The target is a bacterial protein containing the C-terminal domain of McjB, the protein that processes microcin J25. The site considered here spans helices, strands and loops, and mixes hydrophobic side chains with several basic ones.

Target sequence: MGPLRNVWRLPAADRALLFKTVLWLGATRFALWFLPLKVVRRLLARAARPTFGTRPTKERIAWAISVAQRVVPQATCLPQALVAEALLTRGGHPAELRIGVMKTARDRLLAHAWVESGGRIVVGERRALLRYTPLPPLPGARV

The binder is a nanobody (VHH) with this starting sequence: DVQLVESGGGLVQPGGSLRLSCAASESIADTLMMAWYRQGPGEQRELVAVIFLDGKTAYADSVKGRFTISRDNAKNMVYLLMSNLRPEDTAVYYCNRDGQPPWGQGTQVTVSS

Predicted starting complex, target first:
């Protein structure tokens, strides 16, 4: 059976993280249809303010996004990266959103988004990434 | 919503040049990635060139050395200078921001003798 059948065997913290991740990913996908990227990032930054309490590891956040994207339609690399940035920040981890390009095995150029934390790619790892993105935030992103 | 309007396409002979323009309805000064895509007959839309907010660019191998992307944030314009055009460059060209919808109508470029 699929990963949704296994949700009942997860610790309560993982179930809560997964539910939140699905909700945020769905909301982010929806918002990107109508709002510019900078506005969506600003809204997520407000939701991503760190809290006290249980803080998921980078690995659990990556897991939650990998599962959530299977149930959220059109949750491509950009929505995933935006949610990863927000969840990492809320969990007290450094998070750096990147937008760049990569080449496929057929030498096609593709736009791609990913997130790094502490120098490691947490979400969106791809072969042969070309890292030509500015560091994230615009001055208003902290509002 | 930001609207993007492409222009500057046309019929040109092989070896010729065209300059495509993209006018944005809102400021692009904060847009992380502006791009040109193209779609040939019966083909999927493919990325041709990107320009990032910090000015760095990247190009598909098929157009590298022949095409130049630029952006003028003050005028909310993005350009694609195409030189040494080949018949395989024939396509509808689309301007885009951040790789996300919406897409414009595009501008047709036809390279034939």
């Amino acid at each position: 059976m699929g990963p949704l059948r296994n949700v009942w065997r997860l610790p309560a913290a993982d179930r809560a993280l997964l539910f939140k991740t699905v909700l945020w990913l769905g909301a982010t996908r929806f918002a990107l249809w109508f709002l510019p990227l900078k506005v969506v990032r600003r809204l997520l930054a407000r939701a991503a303010r760190p809290t006290f309490g249980t803080r998921p590891t980078k690995e659990r956040i990556a897991w939650a996004i990998s599962v959530a994207q299977r149930v959220v339609p059109q949750a491509t690399c950009l929505p995933q990266a935006l949610v990863a940035e927000a969840l990492l920040t809320r969990g007290g981890h450094p998070a750096e959103l990147r937008i760049g390009v990569m080449k496929t095995a057929r030498d096609r150029l593709l736009a791609h988004a990913w997130v790094e934390s502490g120098g490691r790619i947490v979400v969106g790892e791809r072969r042969a990434l070309l890292r030509y993105t500015p560091l994230p935030p615009l001055p208003g992103a902290r509002v | 919503d930001v609207q993007l309007v492409e222009s500057g396409g046309g019929l040109v002979q092989p070896g010729g040049s065209l300059r495509l323009s993209c006018a944005a309805s809102e400021s692009i000064a904060d847009t992380l990635m502006m791009a040109w895509y193209r779609q040939g007959p019966g083909e999927q839309r493919e990325l041709v060139a990107v320009i990032f907010l910090d000015g760095k660019t990247a190009y598909a191998d098929s157009v590298k050395g022949r095409f130049t992307i630029s952006r003028d944030n003050a005028k909310n314009m993005v350009y694609l200078l195409m030189s040494n055009l080949r018949p395989e460059d024939t396509a509808v060209y689309y301007c885009n921001r951040d790789g996300q919808p919406p897409w414009g109508q595009g501008t047709q470029v036809t390279v034939s003798s």

Residues are numbered sequentially along each chain, not by an antibody scheme. All structures and effects on binding described here are computed predictions, not measurements. Each trial modifies the best design so far, called the parent, and is compared with it. The first parent is the starting design, which cannot be placed reliably on the target.

## Trial 1: position 30

The first replacement is aspartate 30 to serine, in the binder's CDR1, where the parent has no defined contacts. The variant ranks worse, and Asp30 stays. Its placement is also uncertain, so contacts cannot explain the result.

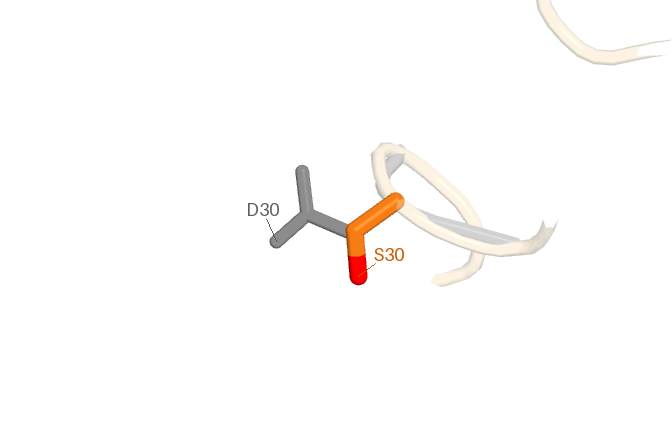
Aspartate 30 to serine, with the old binder laid onto the new pose, the old side chain gray and the new one orange; target residues, blue in close-ups, are too distant to be drawn. The close-ups each come from a single predicted structure, whose polar contacts are dashed; the text follows the consensus of the predictions, so the two can differ.

## Trial 2: position 32

This trial changes leucine 32 to valine in CDR1, again with no reliable contacts to start from. Predicted affinity rises, and Val32 is carried forward. The binder now settles on the target, with Val32 against target Leu135 and Leu138. The shorter, branched side chain probably fits this hydrophobic patch more easily.

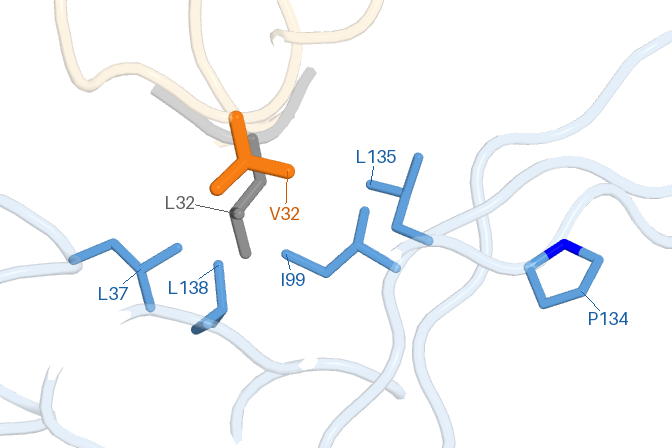
Leucine 32 to valine, with target Leu37, Ile99, Leu135 and Leu138.

## Trial 3: position 98

In CDR3, aspartate 98 to tryptophan replaces a residue that rests against target Leu37. The design ranks far worse and is discarded. It loses its defined placement, possibly because there is no room for the bulky indole ring.

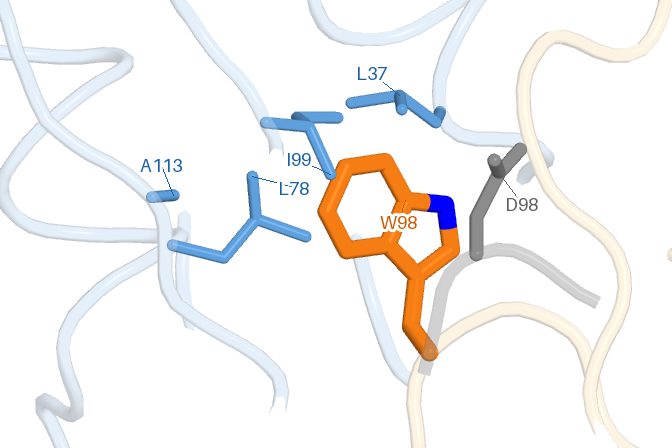
Aspartate 98 to tryptophan, laid onto the parent's pose, with target Leu37, Leu78, Ile99 and Ala113.

## Trial 4: position 100

Glutamine 100 to alanine shortens a CDR3 residue that only grazes target Leu32. Predicted affinity falls sharply, so Gln100 stays. The variant has no dependable pose, a larger effect than that faint contact explains.

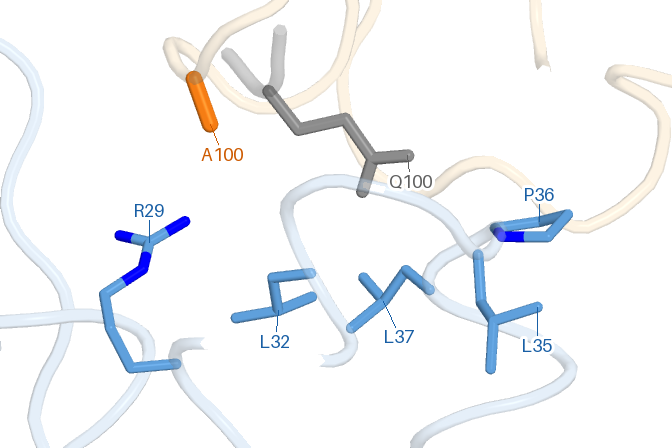
Glutamine 100 to alanine, with target Arg29, Leu32, Leu35, Pro36 and Leu37.

## Trial 5: position 102

Proline 102 to arginine alters a CDR3 position with no consistent target contact. The variant ranks better and becomes the parent. Arg102 lies against target Trp33. Binder Gln100 gains contact with target Pro36 and Leu37, and binder Pro101 with target Leu32, while binder Met33 leaves target Ala111. Arginine suits aromatic neighbours, and removing a proline may also let the loop settle closer.

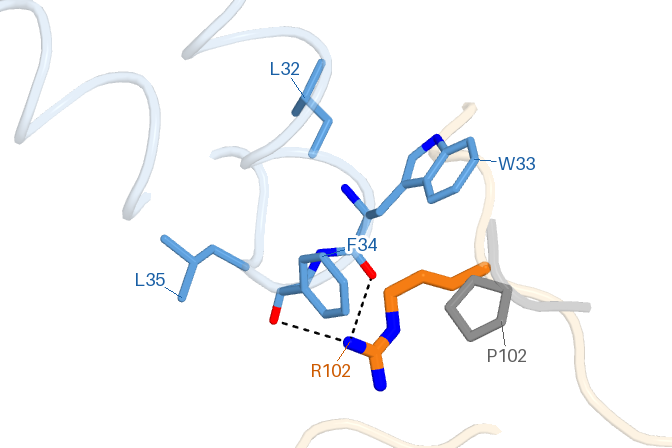
Proline 102 to arginine, with target Leu32, Trp33, Phe34 and Leu35.

## Trial 6: position 59

In CDR2, tyrosine 59 to tryptophan enlarges a residue that brushes target Lys103 and Leu109. Predicted affinity is essentially unchanged, and the parent is retained. Tryptophan makes the same marginal contacts, suggesting that the extra ring surface goes unused.

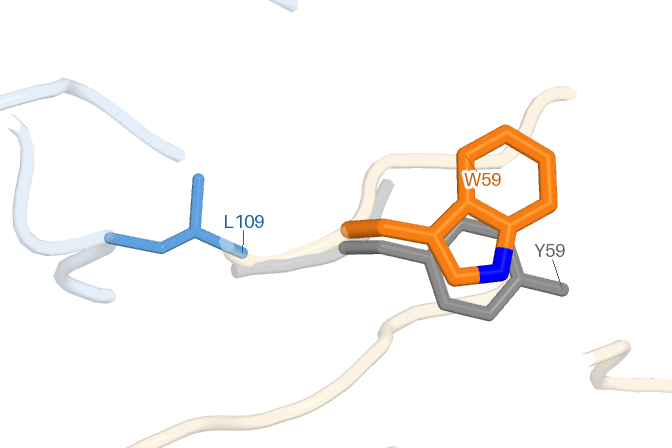
Tyrosine 59 to tryptophan, with target Leu109.

## Trial 7: positions 58 and 59

Two CDR2 replacements come together: alanine 58 to asparagine and tyrosine 59 to lysine. Ala58 lightly touches target Val101 and Leu109, and Tyr59 skims target Lys103 and Leu109. The pair ranks better, and both are kept.

Asn58 sits against target Val101 and Arg131 and hydrogen-bonds to the arginine, whereas Lys59 only grazes target Leu109. Binder Lys56 also comes near target Arg131, a potentially repulsive pairing. The hydrogen bond is a plausible source of the gain, but neither replacement is tested alone.

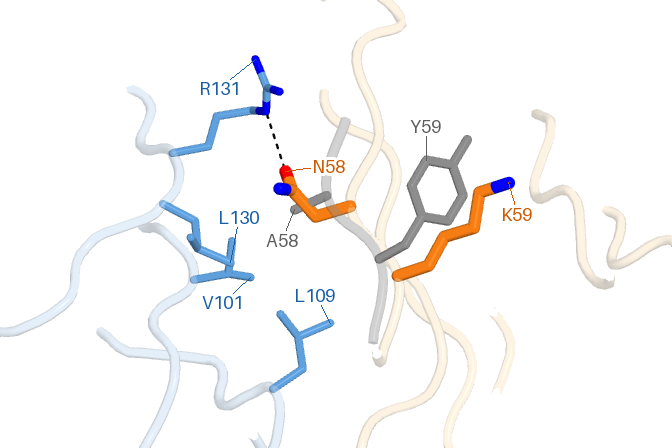
Alanine 58 to asparagine and tyrosine 59 to lysine, with target Val101, Leu109, Leu130 and Arg131.

## Trial 8: position 98

Aspartate 98 to threonine changes the CDR3 residue beside target Leu37. Predicted affinity drops steeply, and Asp98 remains. No reliable pose emerges. Since threonine is small, bulk cannot be the whole explanation at this position; aspartate's shape or charge probably matters too.

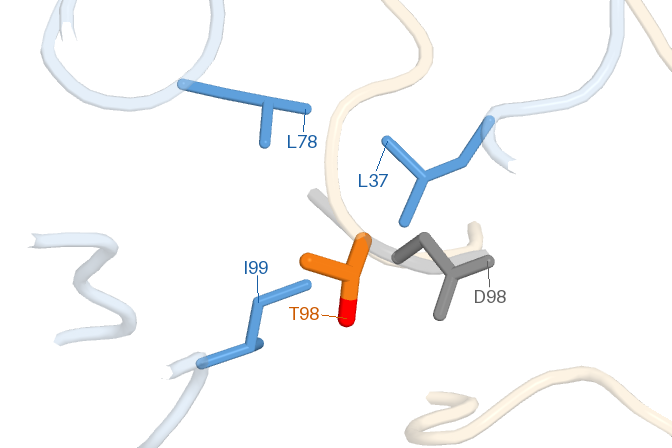
Aspartate 98 to threonine, laid onto the parent's pose, with target Leu37, Leu78 and Ile99.

## Trial 9: positions 32 and 98

Valine 32 to leucine is combined with aspartate 98 to glutamate. In the parent, Val32 contacts target Thr133 and Leu135, and Asp98 contacts target Leu37. The combination ranks far worse and is dropped. The binder's placement becomes uncertain. Each replacement preserves chemical character but adds a carbon, which suggests a tight fit at one or both positions.

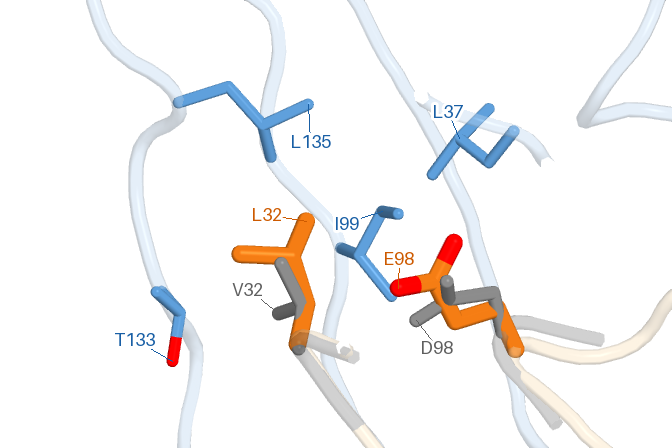
Valine 32 to leucine and aspartate 98 to glutamate, laid onto the parent's pose, with target Leu37, Ile99, Thr133 and Leu135.

## Trial 10: position 30

Aspartate 30 to tyrosine replaces a CDR1 residue that now forms a salt bridge with target Lys38. A large fall in predicted affinity follows, and the parent stands. The variant cannot be positioned with confidence. Loss of the charge pair is a likely cause, consistent with the earlier result for neutral serine.

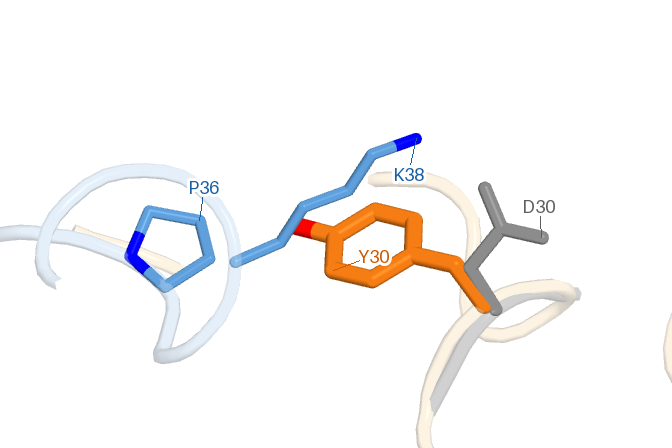
Aspartate 30 to tyrosine, laid onto the parent's pose, with target Pro36 and Lys38.

## Trial 11: position 32

Valine 32 to threonine exchanges a methyl group for a hydroxyl where the binder meets target Thr133 and Leu135. This ranks worse, so Val32 stays. Threonine touches the same residues and has nearly the same shape, so the cost probably comes from placing a polar group on a largely nonpolar surface.

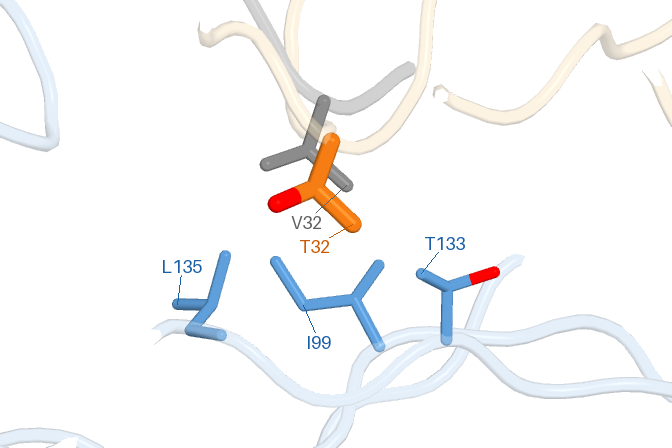
Valine 32 to threonine, with target Ile99, Thr133 and Leu135.

## Trial 12: position 52

In CDR2, phenylalanine 52 to serine replaces a ring lying over target Gly100, Val101 and Arg131. Predicted affinity falls a long way, and Phe52 is retained.

Ser52 contacts target Leu135 instead, and its neighbours shift. Binder Val32 trades target Thr133 for Leu138, and binder Met33 trades target Ile99 for Ala111 and Leu135. Binder Lys56 moves away from target Arg131, but any relief of repulsion apparently cannot offset losing the ring's broad contact.

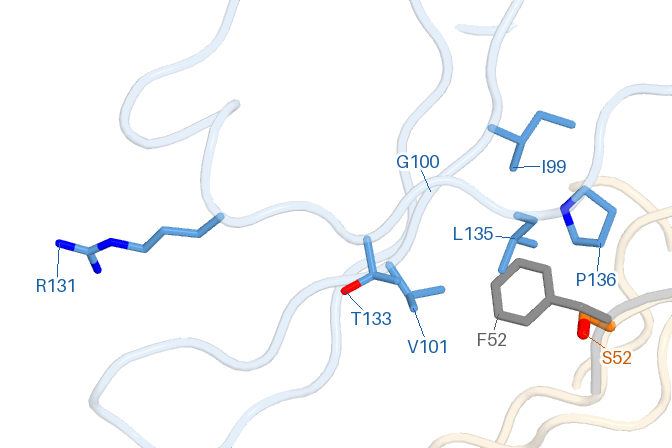
Phenylalanine 52 to serine, with target Ile99, Gly100, Val101, Arg131, Thr133 and Leu135.

## Trial 13: positions 32 and 59

This trial pairs valine 32 to phenylalanine with lysine 59 to glycine. Val32 rests on target Thr133 and Leu135, while Lys59 just reaches target Leu109. The design ranks far worse, and neither replacement is kept.

Phe32 lies against target Leu138 and Pro139, and Gly59 remains marginal. Binder Phe52 shifts from target Arg131 to Leu135, binder Val2 loses target Pro36, and binder Met33 gains target Ala111. The large ring may displace the binder, although added flexibility from glycine could contribute.

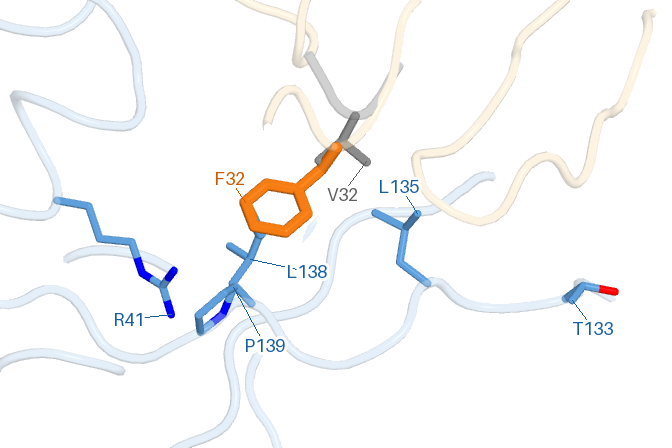
Valine 32 to phenylalanine, with target Arg41, Thr133, Leu135, Leu138 and Pro139.

## Trial 14: position 99

Glycine 99 to leucine adds a side chain where CDR3 makes only slight contact with target Leu78. Predicted affinity rises, making this the new parent. Leu99 nestles against target Leu78, Ala111, His112 and Ala113, probably filling space that glycine leaves empty. Binder Val2 gains target Phe34, while binder Gln100 and Pro101 lose their packing against target Leu37 and Trp33, respectively.

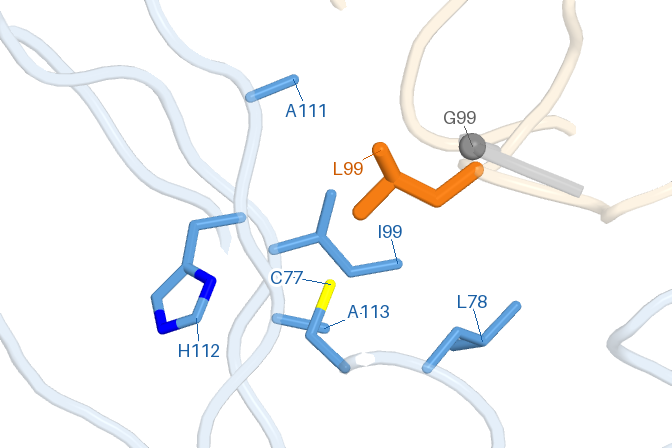
Glycine 99 to leucine, with target Cys77, Leu78, Ile99, Ala111, His112 and Ala113.

## Trial 15: positions 30 and 98

Aspartate 30 to tyrosine accompanies aspartate 98 to asparagine. Asp30 pairs with target Lys38, and Asp98 touches target Leu37. The variant ranks worse, and both aspartates stay.

Tyr30 finds no stable partner, while Asn98 contacts target Leu37 and Ile99. Binder Gln100 and Pro101 regain the packing lost in the previous trial. The missing salt bridge could account for the decline, leaving asparagine's own effect unresolved.

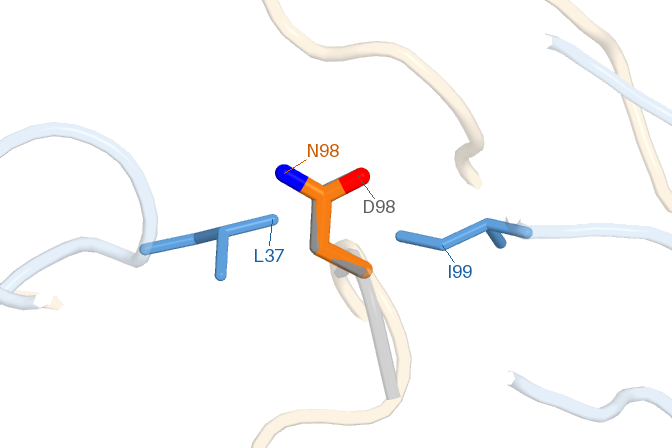
Aspartate 98 to asparagine, with target Leu37 and Ile99.

## Trial 16: position 102

Arginine 102 to proline restores the starting residue. In the parent, Arg102 lies against target Trp33 and hydrogen-bonds to its backbone. Predicted affinity falls, and Arg102 is kept. Proline still touches Trp33 but cannot donate a hydrogen bond. Binder Val2 also loses target Phe34 and Leu35, and binder Gln100 loses target Pro36, suggesting that arginine helps secure this edge of the interface.

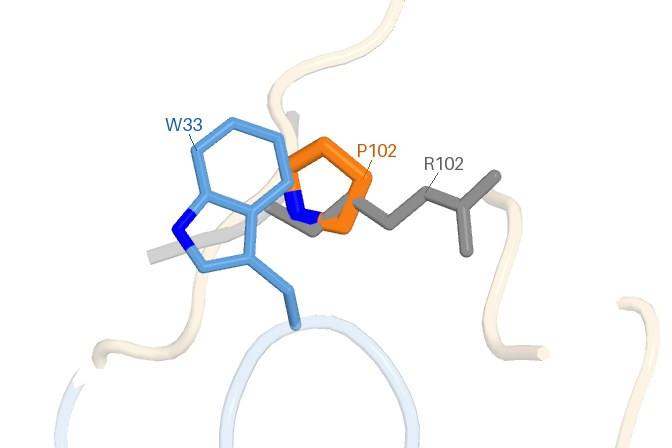
Arginine 102 to proline, with target Trp33.

## The resulting design and the target's preferences

The best design is the one from trial 14. It carries leucine 32 to valine, alanine 58 to asparagine, tyrosine 59 to lysine, glycine 99 to leucine and proline 102 to arginine. It ranks far better than the start and has a confidently predicted interface.

Final sequence: DVQLVESGGGLVQPGGSLRLSCAASESIADTVMMAWYRQGPGEQRELVAVIFLDGKTNKADSVKGRFTISRDNAKNMVYLLMSNLRPEDTAVYYCNRDLQPRWGQGTQVTVSS

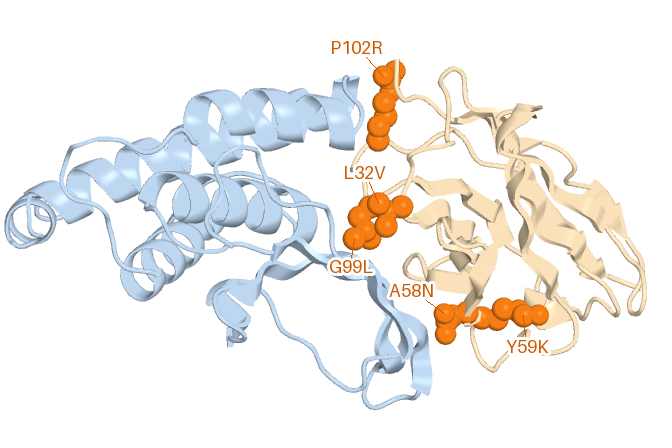
The whole final complex, with the target pale blue, the binder pale orange and the side chains that differ from the start as orange spheres.

The predictions favor closely fitted hydrophobic side chains at three binder positions: a compact valine at 32 against target Ile99, Thr133 and Leu135; an aromatic ring at 52 over target Gly100, Val101 and Arg131; and leucine at 99 beside target Leu78 and Ala111 to Ala113. Binder Val2, Met33, Leu47 and Val50 add nonpolar contact, though no trial varies them.

They also favor specific polar residues on the binder. Asp30 pairs with target Lys38, and Asp98 sits against target Leu37. Gln100 hydrogen-bonds to the target backbone at Leu32, Leu35 and Leu37, as Arg102 does at Trp33. Asn58, favored together with Lys59, hydrogen-bonds to target Arg131, while position 59 itself makes little contact.

On these predictions, a design should avoid removing the charge at 30, putting a larger or polar residue at 32, trimming the side chains at 52 or 100, or returning proline to 102. Asp98 is best left alone, since every variant that replaces it, singly or in a pair, ranks worse.